# Nanobody substitutions against elongation factor Tu

The target is elongation factor Tu from Alphaproteobacteria, possibly a single domain of it: MSRWEAIVTSQPPITQQVTFIYTRDLATASAFLRDKVGLQLALNQNDLCHIYTVAPNAFLGVCVNREPPAEPGVTYSFVTPDVDSMYETLKARGVEFEAPPTLSERFNVYSCFFRGIESYRFEIQAFRNADWPAPLTAS

The starting binder is a 117-residue nanobody: QVQLQESGGGLVQPGGSLRLSCAASGSISRFFMLGWYRQAPGKQRELVAAIYRSGRTNYADSVKGRFTISRDNAKNTVYLQMNSLKPEDTAVYYCTALPEGDLNPYWGQGTQVTVSS

A model of the two together, with the target as the first chain:
């Protein structure tokens, strides 16, 4: 935000996003994200939460401070330009996918799904719609 | 709103045992998690053992098979039985009680455990 824009507007920017999920076994869930999904730990909060970097300014925390829901009602999607290579890499590390990547004609995405922490469902996907924005980079 | 007070720490020889107690000023049955953390000089505080409202327990790998967490809801007390103690178990041990969904547990003042010949 420029100095002029800061003077005119009162709303501060959202600069990062963190999603939290819950587990009964932090060590196992944390190891899944680190060793199988390949994420890097950003912050350990008293061994109550381990927060992992997913992408620039995007994070996923796994915590033991709530009971995990039986039916979370959400899918946690990781967007990548190379779904096939990501799939093969994670499969080789022992991630169990529901099926190989497929094209969804209705949503125009190429994706595959896996589980590994409680009842949460994860997705590796690429958007095929030309209007999907390119990743933002910090300068 | 709840106060926690640890006792039972001290000096013990390698291979020895200690039982830590944590007395709470109020009911412990409603907390989501009750636990023991430890902190050695120059190290981060780490989880040692937890007991959840469901009765499920969890232990750090370094203490599995040697330490046992338990609770007595009638006495509002949490215990840590520490067997086969090693010099690397030397630390200040803290009792904690965590309300569901909170990241700010209640903490005790800590009790020193020293394992040395």
């Amino acid at each position: 935000m420029s100095r002029w824009e800061a003077i005119v507007t009162s709303q501060p920017p959202i600069t990062q996003q963190v999603t939290f999920i819950y587990t009964r076994d932090l060590a196992t869930a944390s190891a899944f994200l680190r060793d199988k999904v390949g994420l890097q730990l950003a912050l350990n909060q008293n061994d109550l939460c381990h927060i992992y970097t997913v992408a620039p300014n995007a994070f996923l925390g796994v915590c033991v401070n709530r009971e995990p829901p039986a039916e979370p009602g959400v899918t946690y999607s990781f967007v990548t330009p190379d779904v096939d290579s990501m799939y093969e890499t994670l499969k080789a590390r022992g991630v169990e996918f529901e099926a190989p990547p497929t094209l969804s004609e209705r949503f125009n995405v190429y994706s595959c799904f896996f589980r590994g922490i409680e009842s949460y469902r994860f997705e590796i996907q690429a958007f095929r719609n030309a209007d999907w924005p390119a990743p933002l980079t910090a300068s | 709103q709840v106060q926690l007070q640890e006792s039972g720490g001290g000096l013990v020889q390698p291979g020895g045992s200690l039982r830590l107690s944590c007395a709470a000023s109020g009911s412990i049955s409603r907390f989501f998690m009750l636990g023991w953390y430890r902190q050695a000089p120059g190290k981060q505080r780490e989880l040692v053992a937890a007991i959840y409202r469901s009765g499920r327990t969890n232990y750090a790998d370094s203490v599995k098979g040697r330490f046992t967490i338990s609770r007595d809801n009638a006495k509002n007390t949490v215990y840590l039985q520490m067997n086969s103690l090693k010099p690397e178990d030397t630390a200040v041990y803290y009792c904690t009680a965590l309300p569901e969904g909170d990241l700010n547990p209640y903490w005790g003042q800590g009790t020193q455990v020293t394992v040395s010949s």

The site comprises target residues Q45, L48 and C49 in strands, and R24, D25, N46 and V64 through E67 in loops. All structures and binding changes here come from prediction, with nothing measured at the bench.

Each round is compared with the working design, the best so far. At first this is the starting nanobody, which the model cannot place reliably on the target. Numbering is sequential along each chain, with no antibody scheme.

## Round 1: G101P

What happens when G101, in the binder's CDR3, becomes proline?

Predicted affinity decreases, and G101P is dropped. Proline stiffens the backbone and removes its hydrogen-bond donor, but neither version has a dependable pose to show whether that matters.

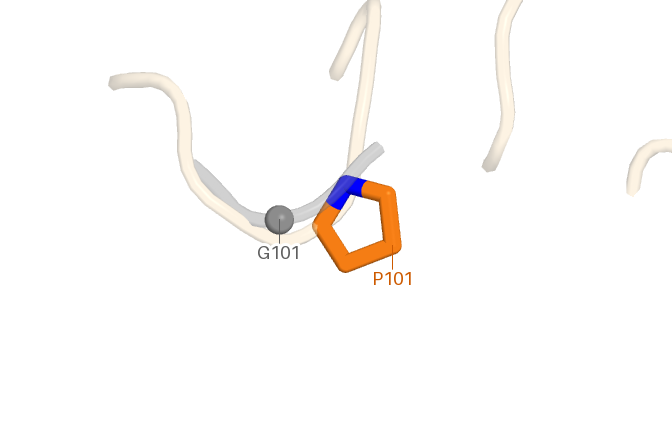
G101P, with the old binder laid onto the new pose and no target residue near enough to draw; close-ups show old side chains gray, new ones orange and target residues blue. These views use one predicted model apiece and draw its polar contacts as dashes; the text goes by what most predictions agree on, which may be fewer bonds.

## Round 2: E100D

How does E100D, next door in CDR3, fare?

The result is a predicted loss, so E100 stays. Aspartate keeps the negative charge on a shorter side chain. The placement is still uncertain, leaving no contacts to explain the change.

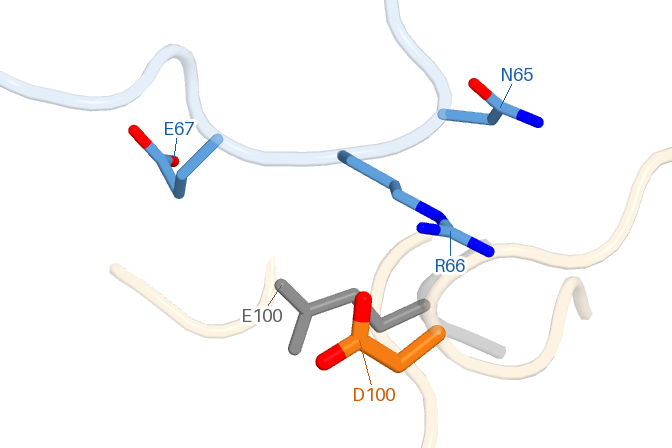
E100D with target N65, R66 and E67.

## Round 3: G101L

What does leucine do at binder position 101?

G101L is predicted to weaken binding and is set aside. It adds hydrophobic bulk and limits backbone freedom, and no trustworthy pose emerges.

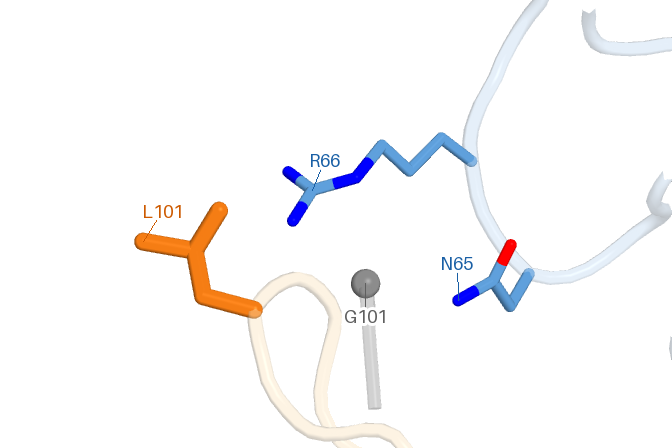
G101L with target N65 and R66.

## Round 4: F32L

What follows from F32L in CDR1?

The predicted effect is negative, and F32 remains. A flat aromatic ring gives way to a smaller, branched hydrocarbon, but with both poses unresolved the cause is unknown.

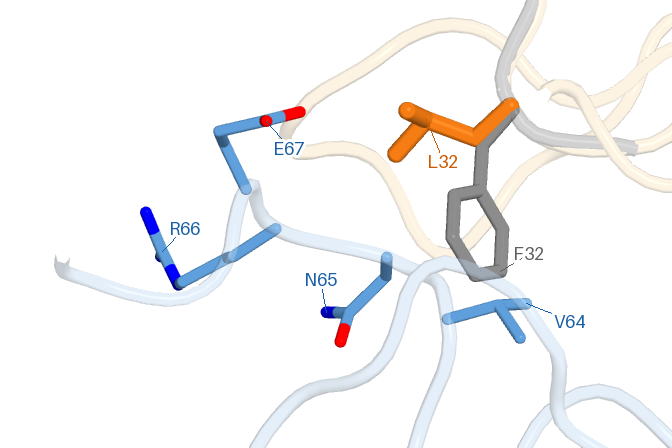
F32L, with the old binder laid onto the new pose, and target V64, N65, R66 and E67.

## Round 5: G101I

And isoleucine at binder position 101?

G101I brings a predicted loss and is discarded, again without a reliable pose. Proline, leucine and isoleucine all restrict the backbone more than glycine does, so this loop may need flexibility here.

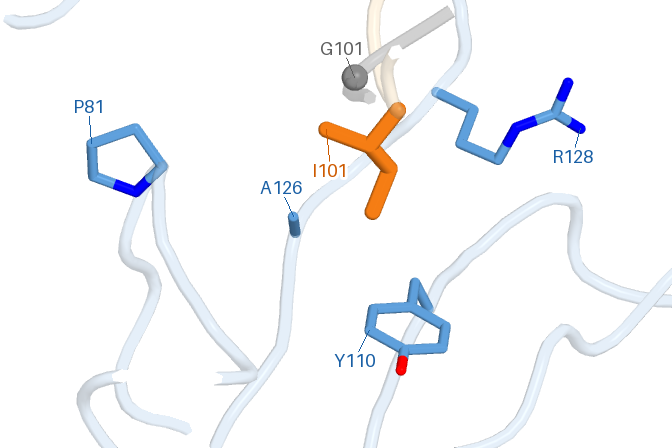
G101I, with the old binder laid onto the new pose, and target P81, Y110, A126 and R128.

## Round 6: P105L

What does P105L do near the end of CDR3?

Predicted affinity increases, and P105L enters the working design. The model now settles on a pose, with the new leucine resting against target L48. Pairing these hydrophobic side chains plausibly anchors the loop, and removing proline's constraint may also help.

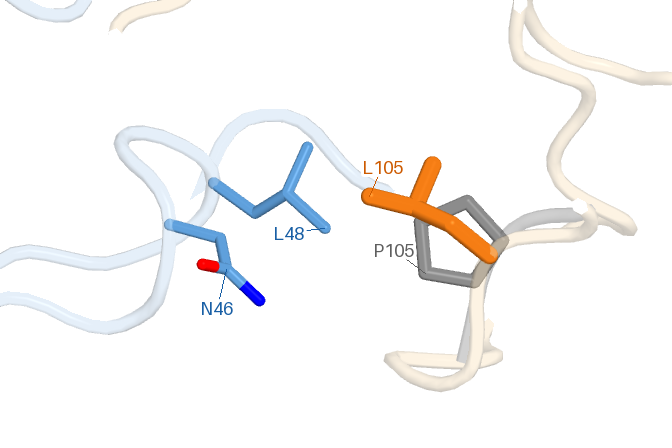
P105L with target N46 and L48.

## Round 7: S54M and L103F

How do S54M in CDR2 and L103F in CDR3 fare together?

They give a large predicted loss, and neither is kept. Binder S54 had grazed target E67, while L103 lay against target L48. With both side chains enlarged, the pose becomes uncertain. Crowding is possible, but either substitution could be responsible.

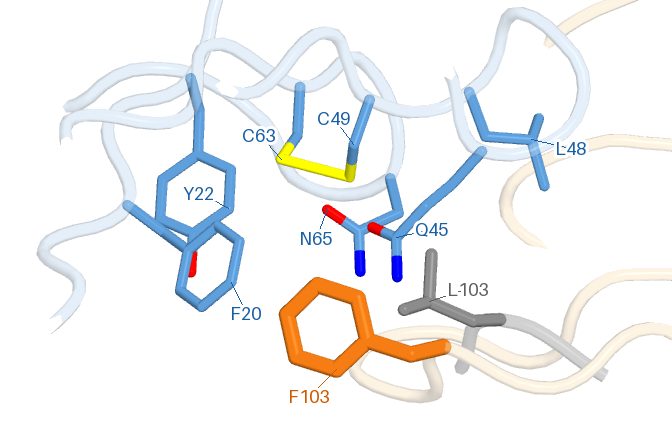
L103F with nearby target residues, including Q45, L48, C49 and N65.

## Round 8: Y52N

What comes of Y52N in CDR2?

It is predicted to weaken binding, so Y52 stays. The tyrosine lightly touched target V64, whereas asparagine brushes target E67 instead. Binder R56 also loses its hydrogen bond to the backbone of target R24. A small polar side chain seems a poor partner for the hydrophobic valine.

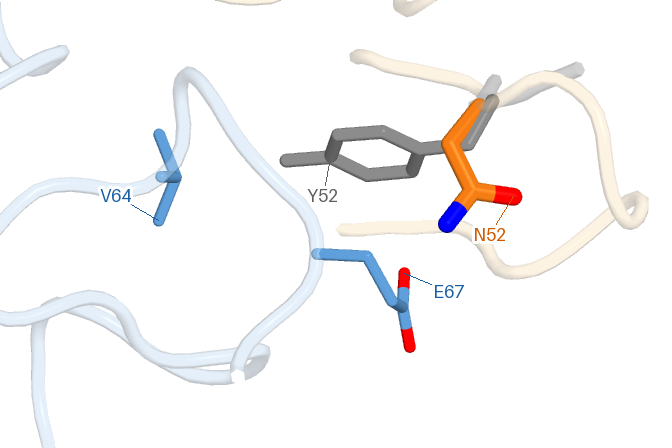
Y52N with target V64 and E67.

## Round 9: Y52F

What about phenylalanine at the same position?

Y52F yields a predicted gain and is carried forward. The ring, now without its hydroxyl, sits firmly against target V64, which tyrosine only skimmed. Together with the asparagine result, this suggests that the spot favors a large nonpolar side chain.

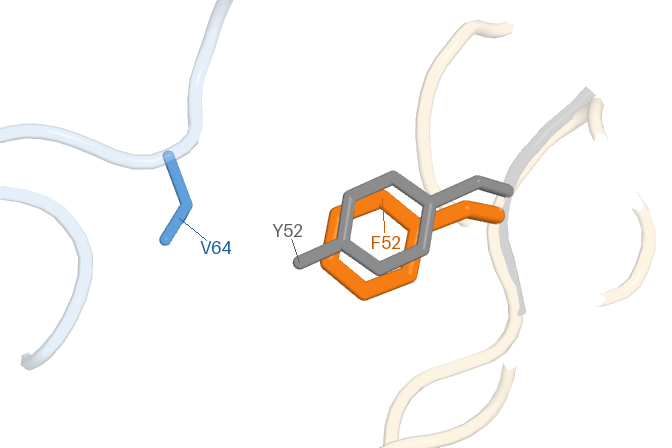
Y52F with target V64.

## Round 10: R56Y and D102R

What happens with R56Y in CDR2 and D102R in CDR3?

The predicted effect is positive, and both join the working design. Y56 lies against target R24 as R56 did, though without the hydrogen bond to its backbone. R102 keeps the hydrogen bond that D102 made from its own backbone to target N65.

Other contacts shift too. Binder F52 now also meets target R24, binder N58 meets target D25, and the backbone of binder L103 hydrogen-bonds to target N46. Binder M33 loses its close contact with target L48, and framework residues Y37 and L47 lose hydrogen bonds to target N46 and D47, respectively.

Replacing arginine with a ring beside target R24 may relieve charge repulsion, but neither substitution can be credited alone.

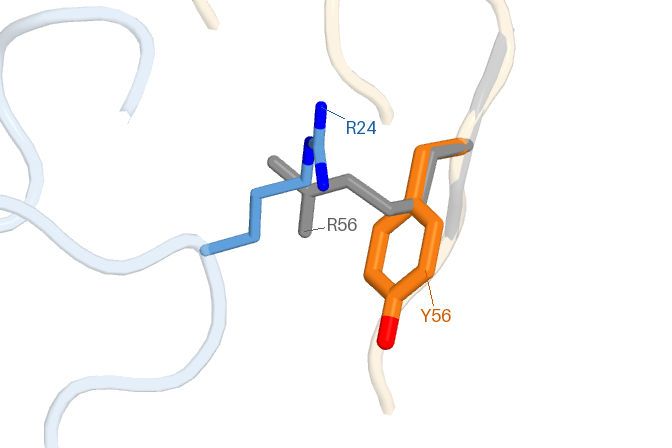
R56Y, with the old binder laid onto the new pose, and target R24.

## Round 11: Y56D and G101S

What do Y56D in CDR2 and G101S in CDR3 do as a pair?

Predicted affinity decreases sharply, and both are rejected. Binder Y56 had rested on target R24, and the backbone of G101 had hydrogen-bonded to target N65, including its backbone. The variant has no dependable pose. Losing the ring or constraining the glycine's backbone could each be the cause.

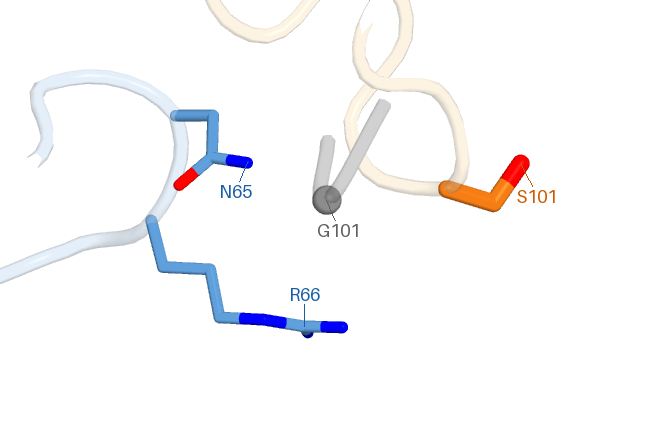
G101S, with the variant laid onto the earlier design's pose, and target N65 and R66.

## Round 12: E100D

How does E100D fare in the current working design?

The predicted loss is large, and E100 is retained. The glutamate makes only glancing contact with target N65, R66 and E67, yet with aspartate the model can no longer place the binder reliably. Such light contacts do not explain the drop. As in round 2, the same charge on a shorter side chain is not equivalent.

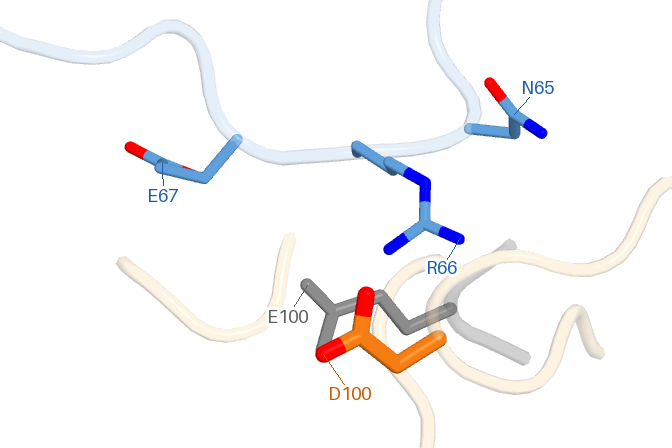
E100D with target N65, R66 and E67.

## Round 13: L98V

What is the effect of L98V in CDR3?

It is predicted to weaken binding greatly and is not adopted. Binder L98 nestles against target L48 and N65, and with valine the pose is unresolved. Valine is also hydrophobic, but it is shorter and branches nearer the backbone, so it may fail to fill that space.

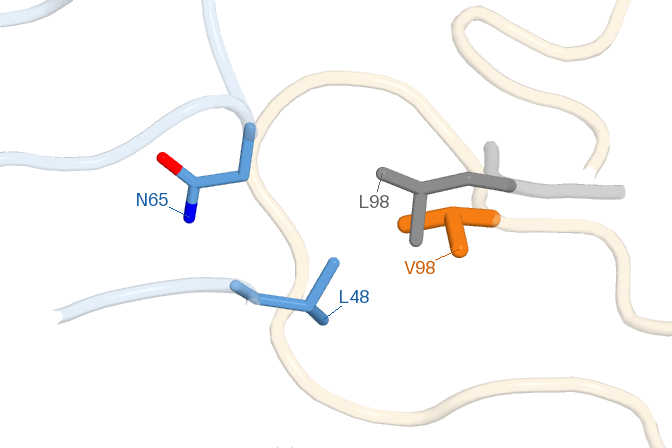
L98V with target L48 and N65.

## Round 14: M33R

What does M33R do in CDR1?

Predicted affinity increases, and the working design takes up R33. Methionine and arginine both just brush target L48 and V64, so the contacts do not account for the gain from adding a positive charge.

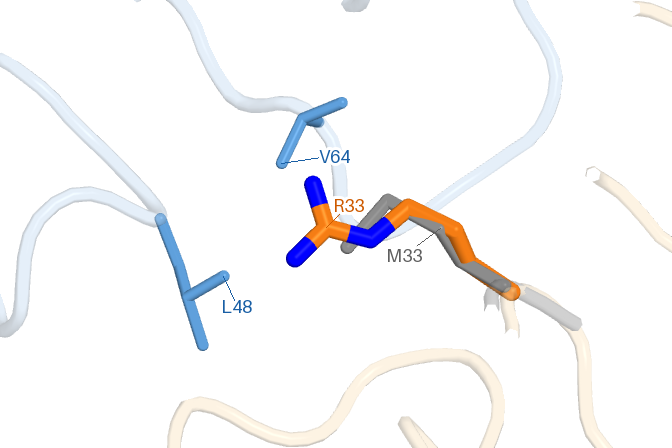
M33R with target L48 and V64.

## Round 15: F32S

What happens when F32 in CDR1 becomes serine?

Predicted binding is essentially unchanged, and F32 stays. The ring lay along target N65, R66 and E67, whereas serine hydrogen-bonds to the backbone of N65. Binder S54 gains hydrogen bonds to target E67, and binder F52 shifts its contact from target V64 to E67. The new polar contacts may offset the lost packing, an option that leucine's side chain lacked in round 4.

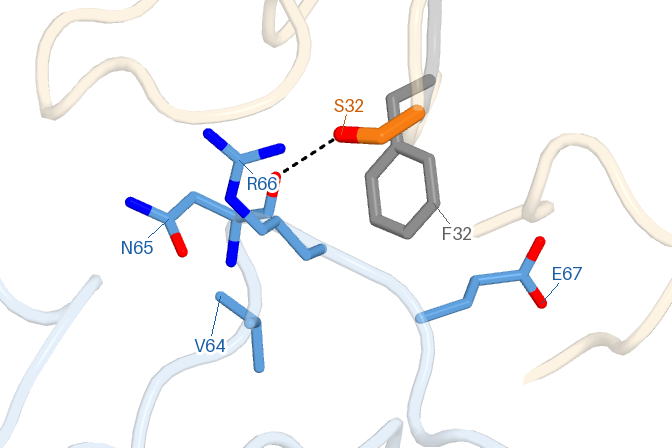
F32S with target V64, N65, R66 and E67.

## Round 16: P99R

How does P99R in CDR3 fare?

The predicted effect is neutral, and P99 remains. Neither residue makes lasting contact with the target, which may be why such different side chains perform alike.

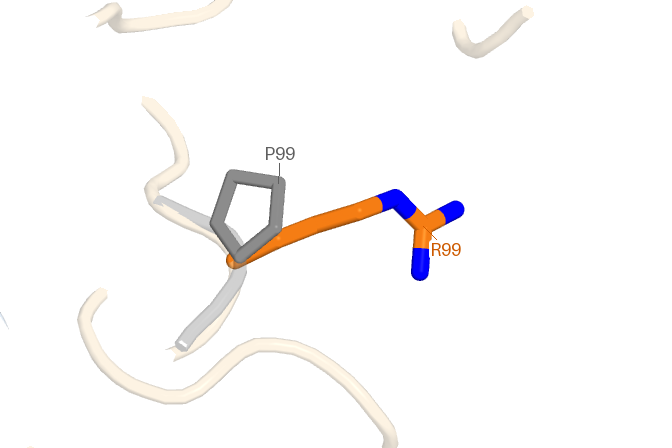
P99R, with no target residue near enough to draw.

## Round 17: G101L

What does G101L do in the current working design?

It gives a predicted loss, so G101 is kept. Leucine preserves the backbone-to-backbone hydrogen bond with target N65 and adds contact with target R66, but gives up glycine's other hydrogen bonding to N65. As with the earlier replacements here, a side chain may hinder the backbone shape this loop needs.

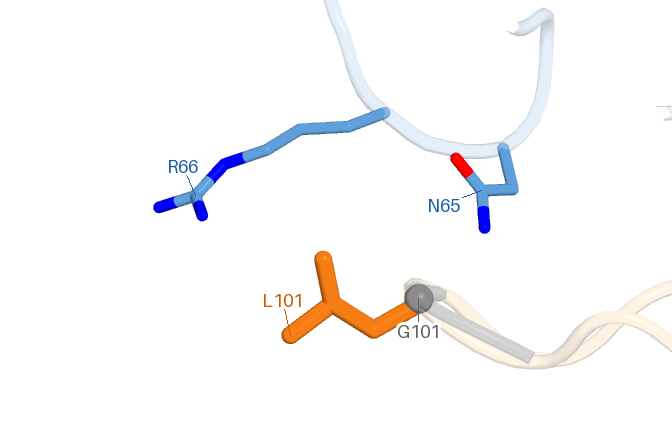
G101L with target N65 and R66.

## The resulting design

The best design carries M33R, Y52F, R56Y, D102R and P105L. Its interface is modelled with confidence, and its predicted binding is far stronger than that of the starting nanobody.

Its sequence is: QVQLQESGGGLVQPGGSLRLSCAASGSISRFFRLGWYRQAPGKQRELVAAIFRSGYTNYADSVKGRFTISRDNAKNTVYLQMNSLKPEDTAVYYCTALPEGRLNLYWGQGTQVTVSS

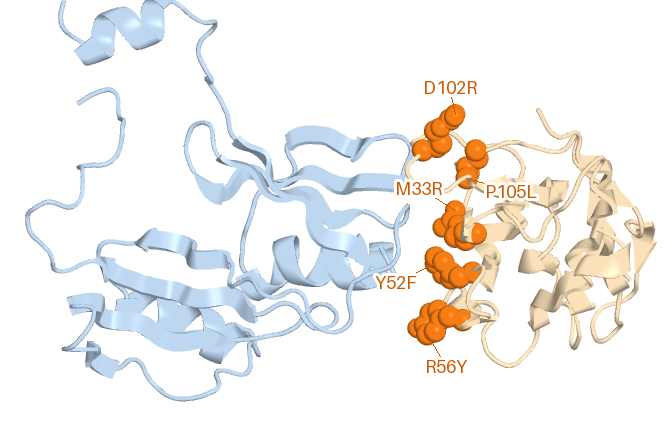
The whole final complex, with the target pale blue, the binder pale orange and side chains that differ from the start as orange spheres.

## What this target wants from a binder

The predictions favor hydrophobic cover for target L48, supplied by leucines at binder positions 98 and 105, with L103 against target C49. They also favor a CDR3 shaped for hydrogen bonding: the backbones of G101 and R102 engage target N65, while the L103 backbone and N104 engage target N46.

In CDR2, the favored arrangement is a nonpolar ring at 52 against target V64 and R24, with Y56 also on R24 and N58 against target D25. Y56 and R102 are supported only as a pair. In CDR1, position 32 meets the target loop around N65 with either phenylalanine or serine, and arginine is preferred to methionine at 33 for reasons that remain unclear. Position 99 accepts proline or arginine.

The predictions argue against replacing binder G101, shortening L98 or E100, and putting asparagine at 52 or proline at 105. Leucine at 32 is disfavored in the starting design. The pairs S54M with L103F and Y56D with G101S are also best avoided, though the share of each substitution is unknown.